Q: The target is a transketolase-like TK C-terminal-containing protein from Bacteroidales: MRPVDAPAVTLVANGSEVSLLMEVAALLAKEGVEARVVSVPSIGLFLDQPADYRKSVIPNNAPVFGLTAGLPSTLRSVVGPFGEVFGLDHFGASAPYKVLDEKFGFTPQAVLERVRLYMSK

The starting binder is a nanobody, numbered sequentially rather than by an antibody scheme: DVQLVESGGGLVHPGGSLRLSCAASGRTSNIYYSGWFRQAPGKDREFVAAITWSKGTEYYADSVQGRFTISRDNDKNSVYLQMNSLKPEDTAVYYCAAFISVQKDFVLVVPWYWGRGTQVTVSS

This is the structural model for those sequences.
């Protein structure tokens, strides 16, 4: 049994998608997968911090999954080269959160499926 | 920091009952989920039951559905597991877990916190 706070996966969003990731973390817990959720309201401020701080928030020795309704390339810097970002990664694509929710199925189950796929790799 | 303390474990005969309690102390202002997991010797930790803090929605593993009841007391930051009709396969160390947010400078982090566990043994 692992008594420490090491997550099996870190789920990252800026403020607008955090509640969806909280639901995903609950679903993952039911499957025995311990997920940490991290809300990064200012990606720029986070990336300006020392490496020790950034690693304590988003460990680099476990999978990192990002959820965004905004610019996916910006979240790439937070999740790292081996992390995955789910959202709009189409050139020029951008939409309000409500439109993305209705049009692209940003639901706890859809995101959970993407996280499962990512972690199985 | 946050500390979770389990109590109520013990030895019972098959068909018996036990009630587990878990009290959270420390920086507990934003609990989102609380629950119970268990680990039998030589097996992976498995989910038992969870409850949401805001709505009180209950979740159960199939193996305990109808026999176990989770409840919470928000004022005491406590979660309880009533275990009825216990079977030998329920024998395990039971761990309390809570999903609690912590403001960490420029980010909000929501990790799981774990108790040290309490032994439940169901044996004739």
């Amino acid at each position: 049994m692992r008594p420490v706070d090491a997550p099996a996966v870190t789920l990252v969003a800026n403020g607008s998608e955090v509640s969806l990731l909280m639901e995903v973390a609950a679903l993952l817990a039911k499957e025995g997968v311990e997920a940490r959720v991290v809300s990064v309201p200012s990606i720029g401020l986070f990336l300006d911090q020392p490496a020790d701080y950034r690693k304590s928030v988003i460990p680099n020795n476990a999978p990192v999954f990002g959820l965004t309704a905004g610019l996916p390339s910006t979240l790439r810097s937070v999740v790292g080269p081996f992390g995955e970002v789910f959202g709009l990664d189409h050139f020029g694509a951008s939409a309000p959160y409500k439109v993305l929710d209705e049009k692209f199925g940003f639901t706890p189950q859809a995101v959970l499926e993407r996280v499962r796929l990512y972690m199985s790799k | 920091d946050v500390q979770l303390v389990e109590s109520g474990g013990g030895l019972v005969h098959p068909g018996g009952s036990l009630r587990l309690s878990c009290a959270a102390s420390g920086r507990t202002s934003n609990i989102y989920y609380s629950g119970w997991f268990r680990q039998a010797p030589g097996k992976d930790r498995e989910f038992v039951a969870a409850i949401t803090w805001s709505k009180g929605t209950e979740y159960y593993a199939d193996s305990v559905q109808g026999r176990f009841t989770i409840s919470r007391d928000n004022d005491k930051n406590s979660v309880y597991l009533q275990m009825n009709s216990l079977k030998p396969e329920d024998t395990a160390v039971y761990y309390c877990a809570a999903f609690i947010s912590v403001q960490k400078d420029f980010v909000l982090v929501v990790p799981w916190y774990w108790g040290r566990g309490t032994q439940v043994t169901v044996s004739s």

Where does it sit?

A: Its CDR3 runs along a target strand, pairing backbones with V37 and S39, and reaches a hydrophobic patch around target F46, Y53 and V57. Binder F99, CDR1, CDR2 and framework residues cover the target helix from M22 to K30. All structures and changes in binding described here are predicted, not measured.

Q: With the starting design as the reference, is predicted binding lower or higher after the binder edits F106Y+L108I?

A: Neither; essentially the same. Either ring at 106 rests on target L45 and Q49, and either residue at 108 keeps the backbone bond to target S39. Hydrogen bonding to target Y53 shifts from binder 104 and 106 to D105. Neither edit is kept.

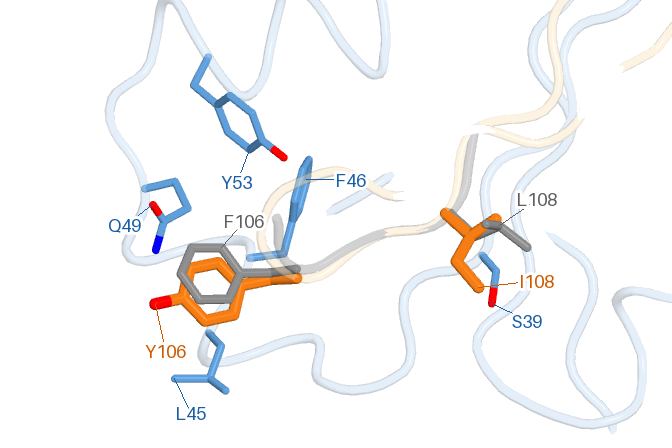
F106Y+L108I, with old side chains in gray, new ones in orange, and target S39, L45, F46, Q49 and Y53 in blue. Only one of the repeated predictions is pictured each time, with dashes for its possible hydrogen bonds; the text follows the consensus of the predictions, so the two can differ.

Q: Is modelled binding worse or better with Y59F?

A: Neither; about unchanged. Without its hydroxyl, this CDR2 residue loses its contact with target K30, while binder Y33 picks up target M22. Y59 stays.

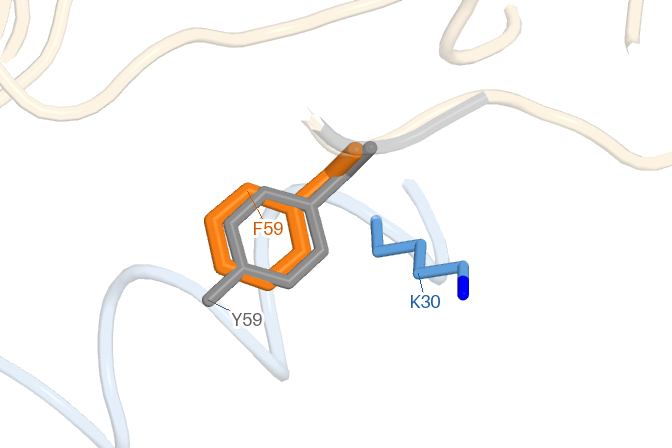
Y59F beside target K30.

Q: Evaluate F99V+L108Y: is the prediction a better binder, a worse one, or equivalent?

A: A far worse binder. The edits remove a ring lying against target M22, A25 and V37 and add one at the strand pairing. The variant cannot be placed reliably, so no new contacts show which edit is responsible.

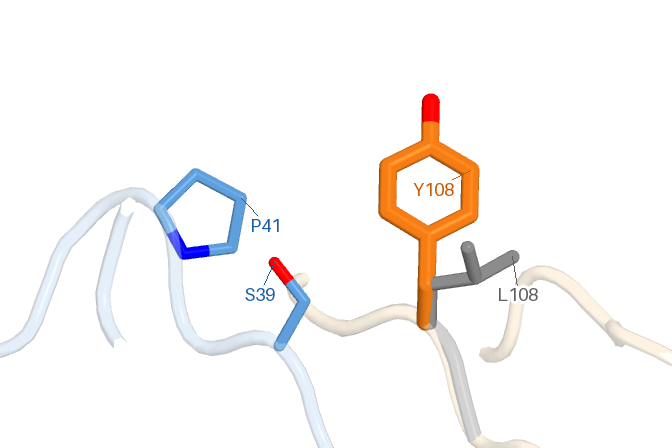
L108Y with target S39 and P41.

Q: Is Y33F+T52V+V110M+W112F expected to make this a weaker binder?

A: Yes, much weaker. Binder F33 still meets target A26, V52 grazes it, and M110 adds target V18. F112 gains a backbone bond to target V4 but lacks the indole NH that can bond to target A35. Losing that bond may matter, though the edits cannot be separated.

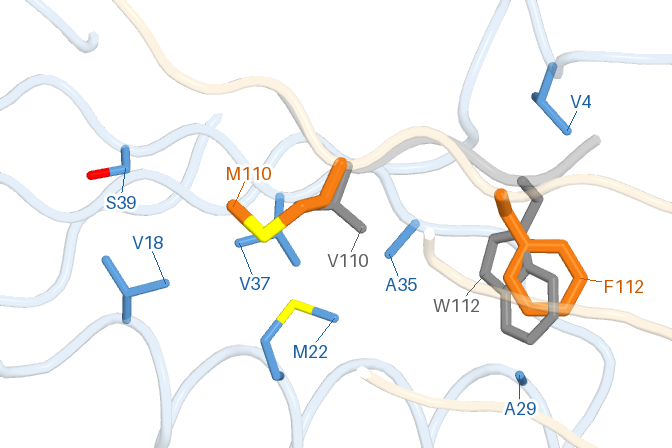
V110M and W112F among target V4, V18, M22, A29, A35 and V37.

Q: What consequence does Y33L+V110Y have for predicted binding?

A: It becomes stronger. In CDR1, L33 touches target A25 as well as A26. Binder Y110 keeps valine's contacts and extends to target V18, and binder T52 now bonds to target E23. A closer fit against the helix is plausible, from either edit or both. This variant becomes the reference.

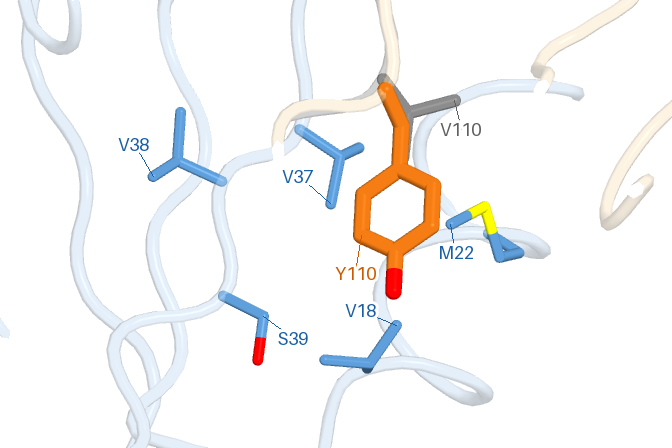
V110Y against target V18, M22 and V37.

Q: Is the V107T variant predicted to bind more tightly than the reference?

A: No, less tightly. Binder V107 nestles among target V38, V40, F46 and V57. Threonine swaps a methyl for a hydroxyl and loses V38, probably leaving a polar group poorly compensated in this setting.

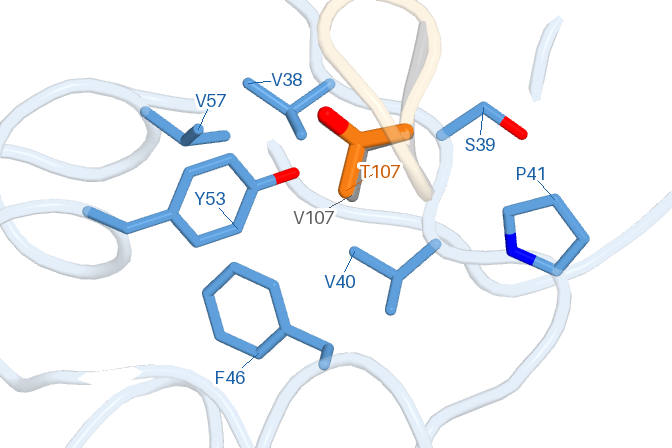
V107T among target V38, V40, F46, Y53 and V57.

Q: Is computed binding lower or higher after L108V?

A: Higher. The backbone bond to target S39 persists. Elsewhere, binder W114 gains target V4, and binder D62 loses a salt bridge to target K30. Valine's small, strand-favoring side chain may suit the pairing, but the contacts give no clear explanation. L108V joins the reference.

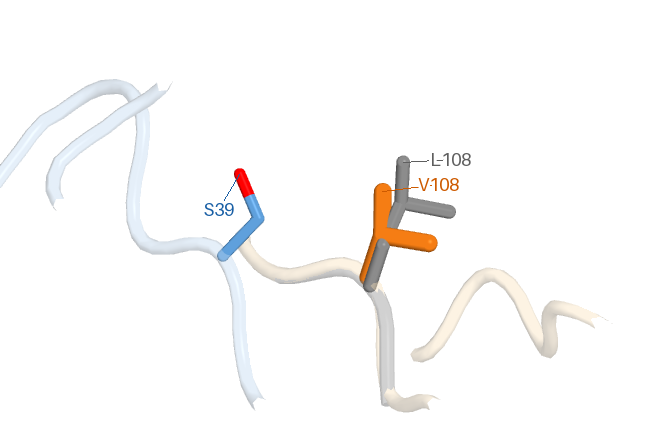
L108V beside target S39.

Q: On this new reference, is predicted binding worse or better with V107T?

A: Worse. Threonine now forms a hydrogen bond to target Y53, yet again loses target V38, and binder W114 leaves target V4. The new bond apparently does not repay the lost packing, so valine stays.

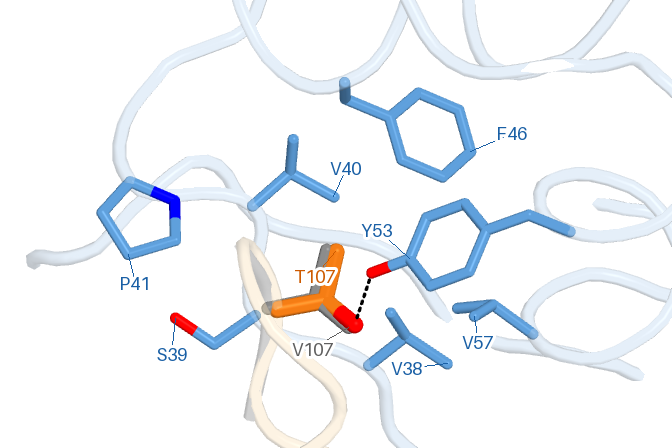
V107T with target V38, V40, F46, Y53 and V57.

Q: How does T52S+D105N rate in the predictions: better binder, worse binder, or equivalent?

A: A much worse binder. Binder 52 loses its packing and hydrogen bond with target E23, and binder T57 and Y59 lose their bonds to the same glutamate. N105 lies against target Y53 as aspartate does. That points toward the disrupted CDR2 network, without isolating it.

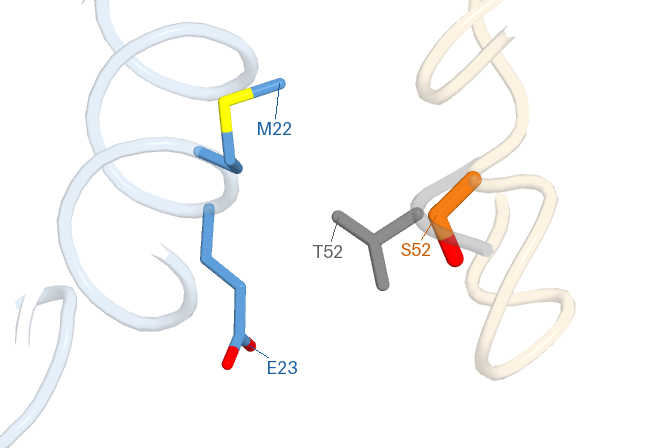
T52S near target M22 and E23.

Q: Does Y110T weaken modelled binding?

A: No, it is about unchanged. Threonine gives up packing against target V18 and V37 but retains M22 and the backbone bond to V37. The large ring therefore seems dispensable here, although the reference keeps it.

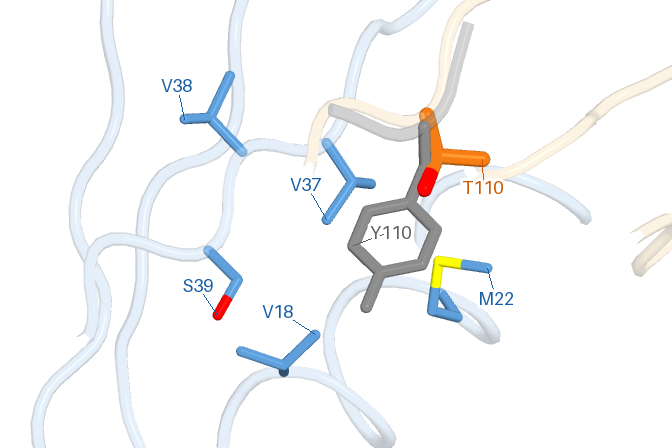
Y110T with target V18, M22 and V37.

Q: What is the expected consequence of Y59F+K104G+Y110F+Y113K?

A: Binding becomes far weaker. Binder F59 has no hydroxyl for target E23, and binder T52 and T57 also lose their bonds to it. G104 only brushes target Y53, K113 leaves target P3, and F110 keeps tyrosine's contacts. New salt bridges to target E23 and K30 apparently cannot offset the combined losses.

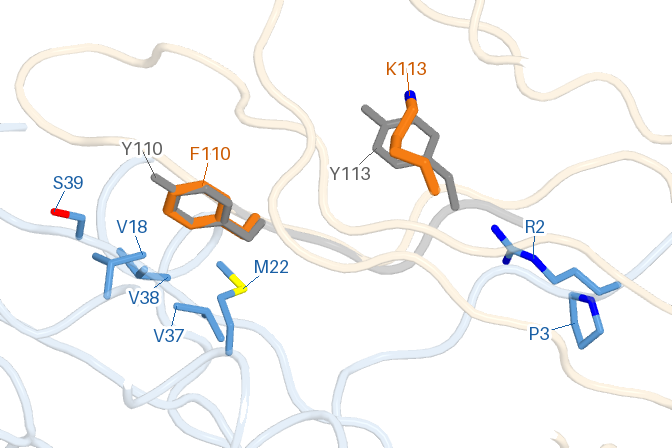
Y110F and Y113K with target R2, P3, V18, M22 and V37.

Q: Is the T52L+F106P+V107T+P111Q variant modelled to bind more tightly than the reference?

A: Yes, more tightly. Binder L52 leans on target E23 without threonine's hydrogen bond, while binder K55 forms a salt bridge there. Q111 trades contact with target P3 for a hydrogen bond to target R36. P106 rests on target L45, Q49 and Y53. T107 now keeps target V38 and bonds to Y53 through both backbone and side chain. Perhaps the neighboring proline shapes the loop to suit threonine, but no edit can be credited alone. All four enter the reference.

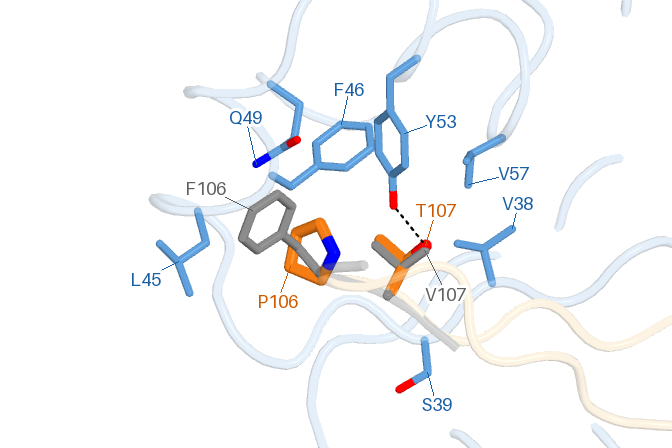
V107T and F106P among target V38, L45, F46, Q49, Y53 and V57.

Q: Is predicted binding lower or higher after Y32N+K55R+D105T+Y110K?

A: Neither; much the same. Binder N32 still touches target M22, and R55 preserves the salt bridge to target E23. K110 keeps tyrosine's contacts, presumably using its long aliphatic stem. T105 loses the backbone bond to target Y53. The reference stands.

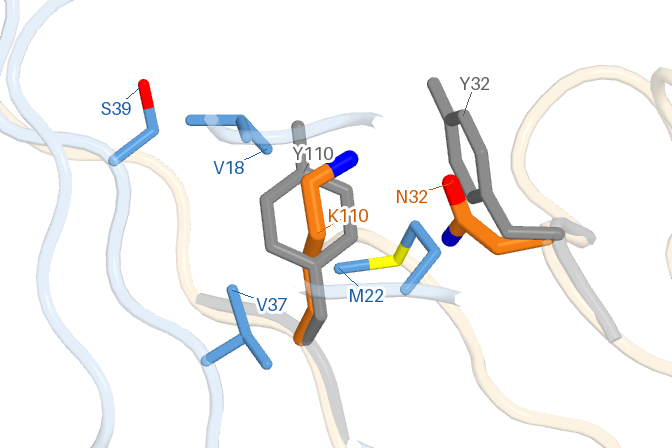
Y110K and Y32N with target V18, M22, V37 and S39.

Q: Is computed binding worse or better with D105E?

A: Neither; essentially unchanged. The bond to target Y53 comes from the binder's backbone, which glutamate supplies just as aspartate does. D105 stays.

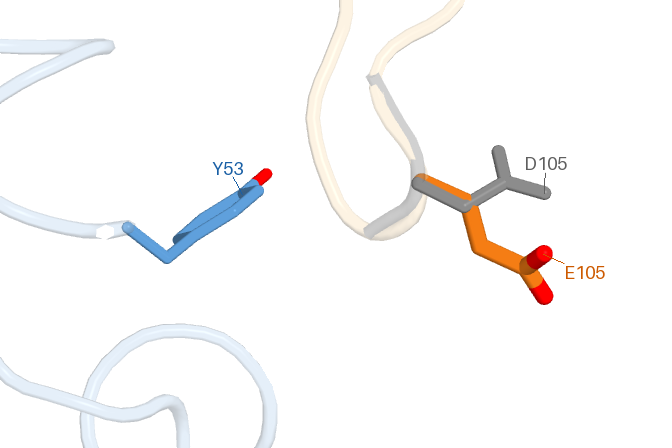
D105E beside target Y53.

Q: Evaluate F99W+D105N+P106G+Q111E: a better, worse or equivalent binder, as predicted?

A: Far worse. Binder W99 keeps phenylalanine's contacts, and E111 forms a salt bridge with target R36. However, G106 loses target L45, Q49 and Y53, N105 loses its bond to Y53, and T107 slips from target V38 and V57. Flexible glycine in place of rigid proline may loosen the loop, though the other edits could contribute.

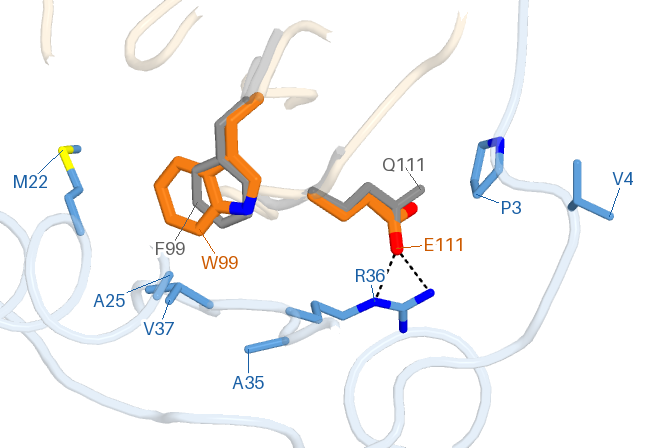
F99W and Q111E with target P3, M22, A25, R36 and V37.

Q: Is Y113D expected to make the binder weaker?

A: No, binding is about unchanged. The tyrosine lies on target M1 and P3, whereas aspartate makes no lasting contact. This packing at the end of the target chain seems to contribute little. The edit is not kept.

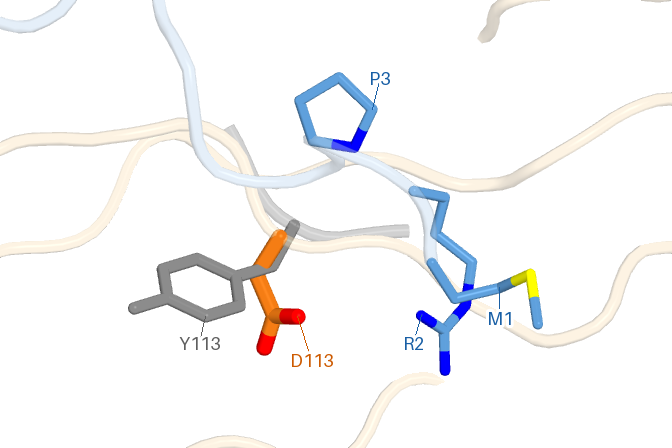
Y113D near target M1, R2 and P3.

Q: What does T107V+V108I do to predicted binding?

A: Essentially nothing. Binder V107 retains the hydrophobic contacts but drops the bonds to target Y53, and I108 still pairs with target S39. Valine's easier burial may balance threonine's hydrogen bonds in this loop. The reference is unchanged.

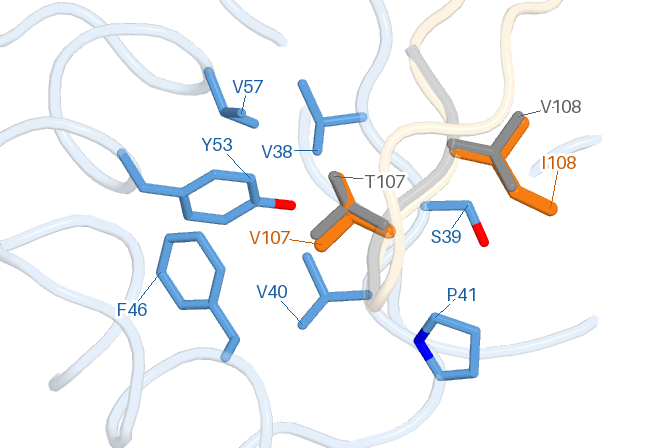
T107V+V108I with target V38, S39, V40, F46, Y53 and V57.

Q: Is the L33T+F99L+V108E+Y110R variant expected to bind more tightly than the reference?

A: No, far less tightly, and in a different pose. Binder T33 and L99 leave the helix for the area around target F82. The strand pairing disappears, with R110 forming a salt bridge to target E84 and E108 just grazing it. Together, the smaller or more polar residues probably undermine the original fit.

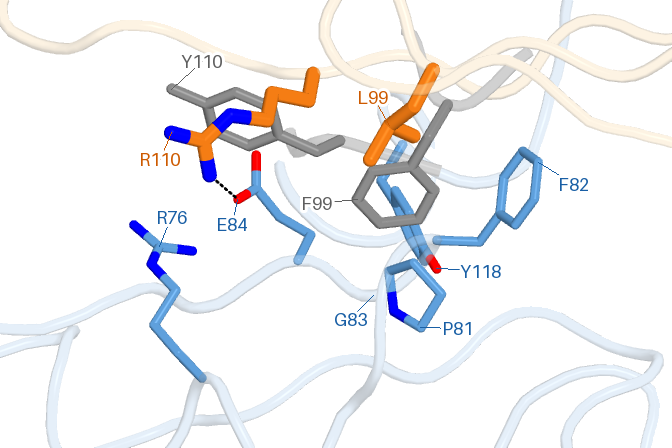
Y110R and F99L, with the old binder laid onto the new pose, near target R76, P81, F82, E84 and Y118.

Q: Which design is best overall?

A: The one carrying Y33L+T52L+F106P+V107T+L108V+V110Y+P111Q. It is predicted to bind far better than the start, with a confidently modelled interface: DVQLVESGGGLVHPGGSLRLSCAASGRTSNIYLSGWFRQAPGKDREFVAAILWSKGTEYYADSVQGRFTISRDNDKNSVYLQMNSLKPEDTAVYYCAAFISVQKDPTVVYQWYWGRGTQVTVSS

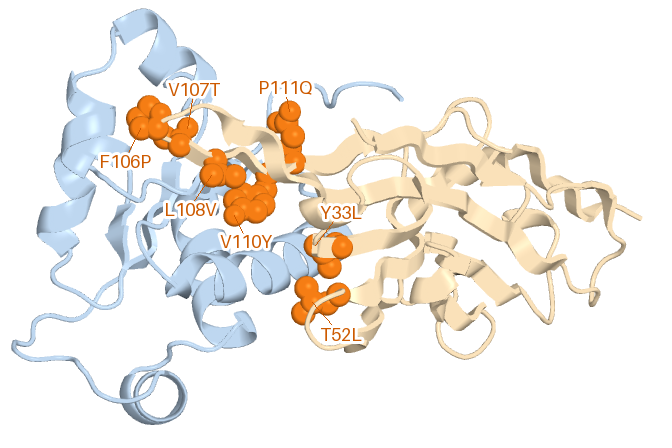
The final complex, with the target pale blue, the binder pale orange, and side chains that differ from the start as orange spheres.

Q: What does this target want from a binder?

A: The predictions favor a CDR3 whose positions 108 and 110 pair backbones with target S39 and V37. Valine beats leucine at 108, while 110 accepts tyrosine, threonine or lysine against target M22. Binder 107 should fill the patch at target V38, V40, F46 and V57. Valine does so, whereas threonine is favored only in a combination that includes proline at 106.

On the helix, the favored arrangement has phenylalanine at binder 99, leucine at 33, and CDR2 hydrogen bonds or a salt bridge to target E23. Binder 105 and 113 tolerate some change.

The predictions argue against V107T on its own. They also caution against replacing binder F99 or W112, putting glycine at 104 or 106, or stripping target E23 of its partners, although those warnings rest on variants with several edits.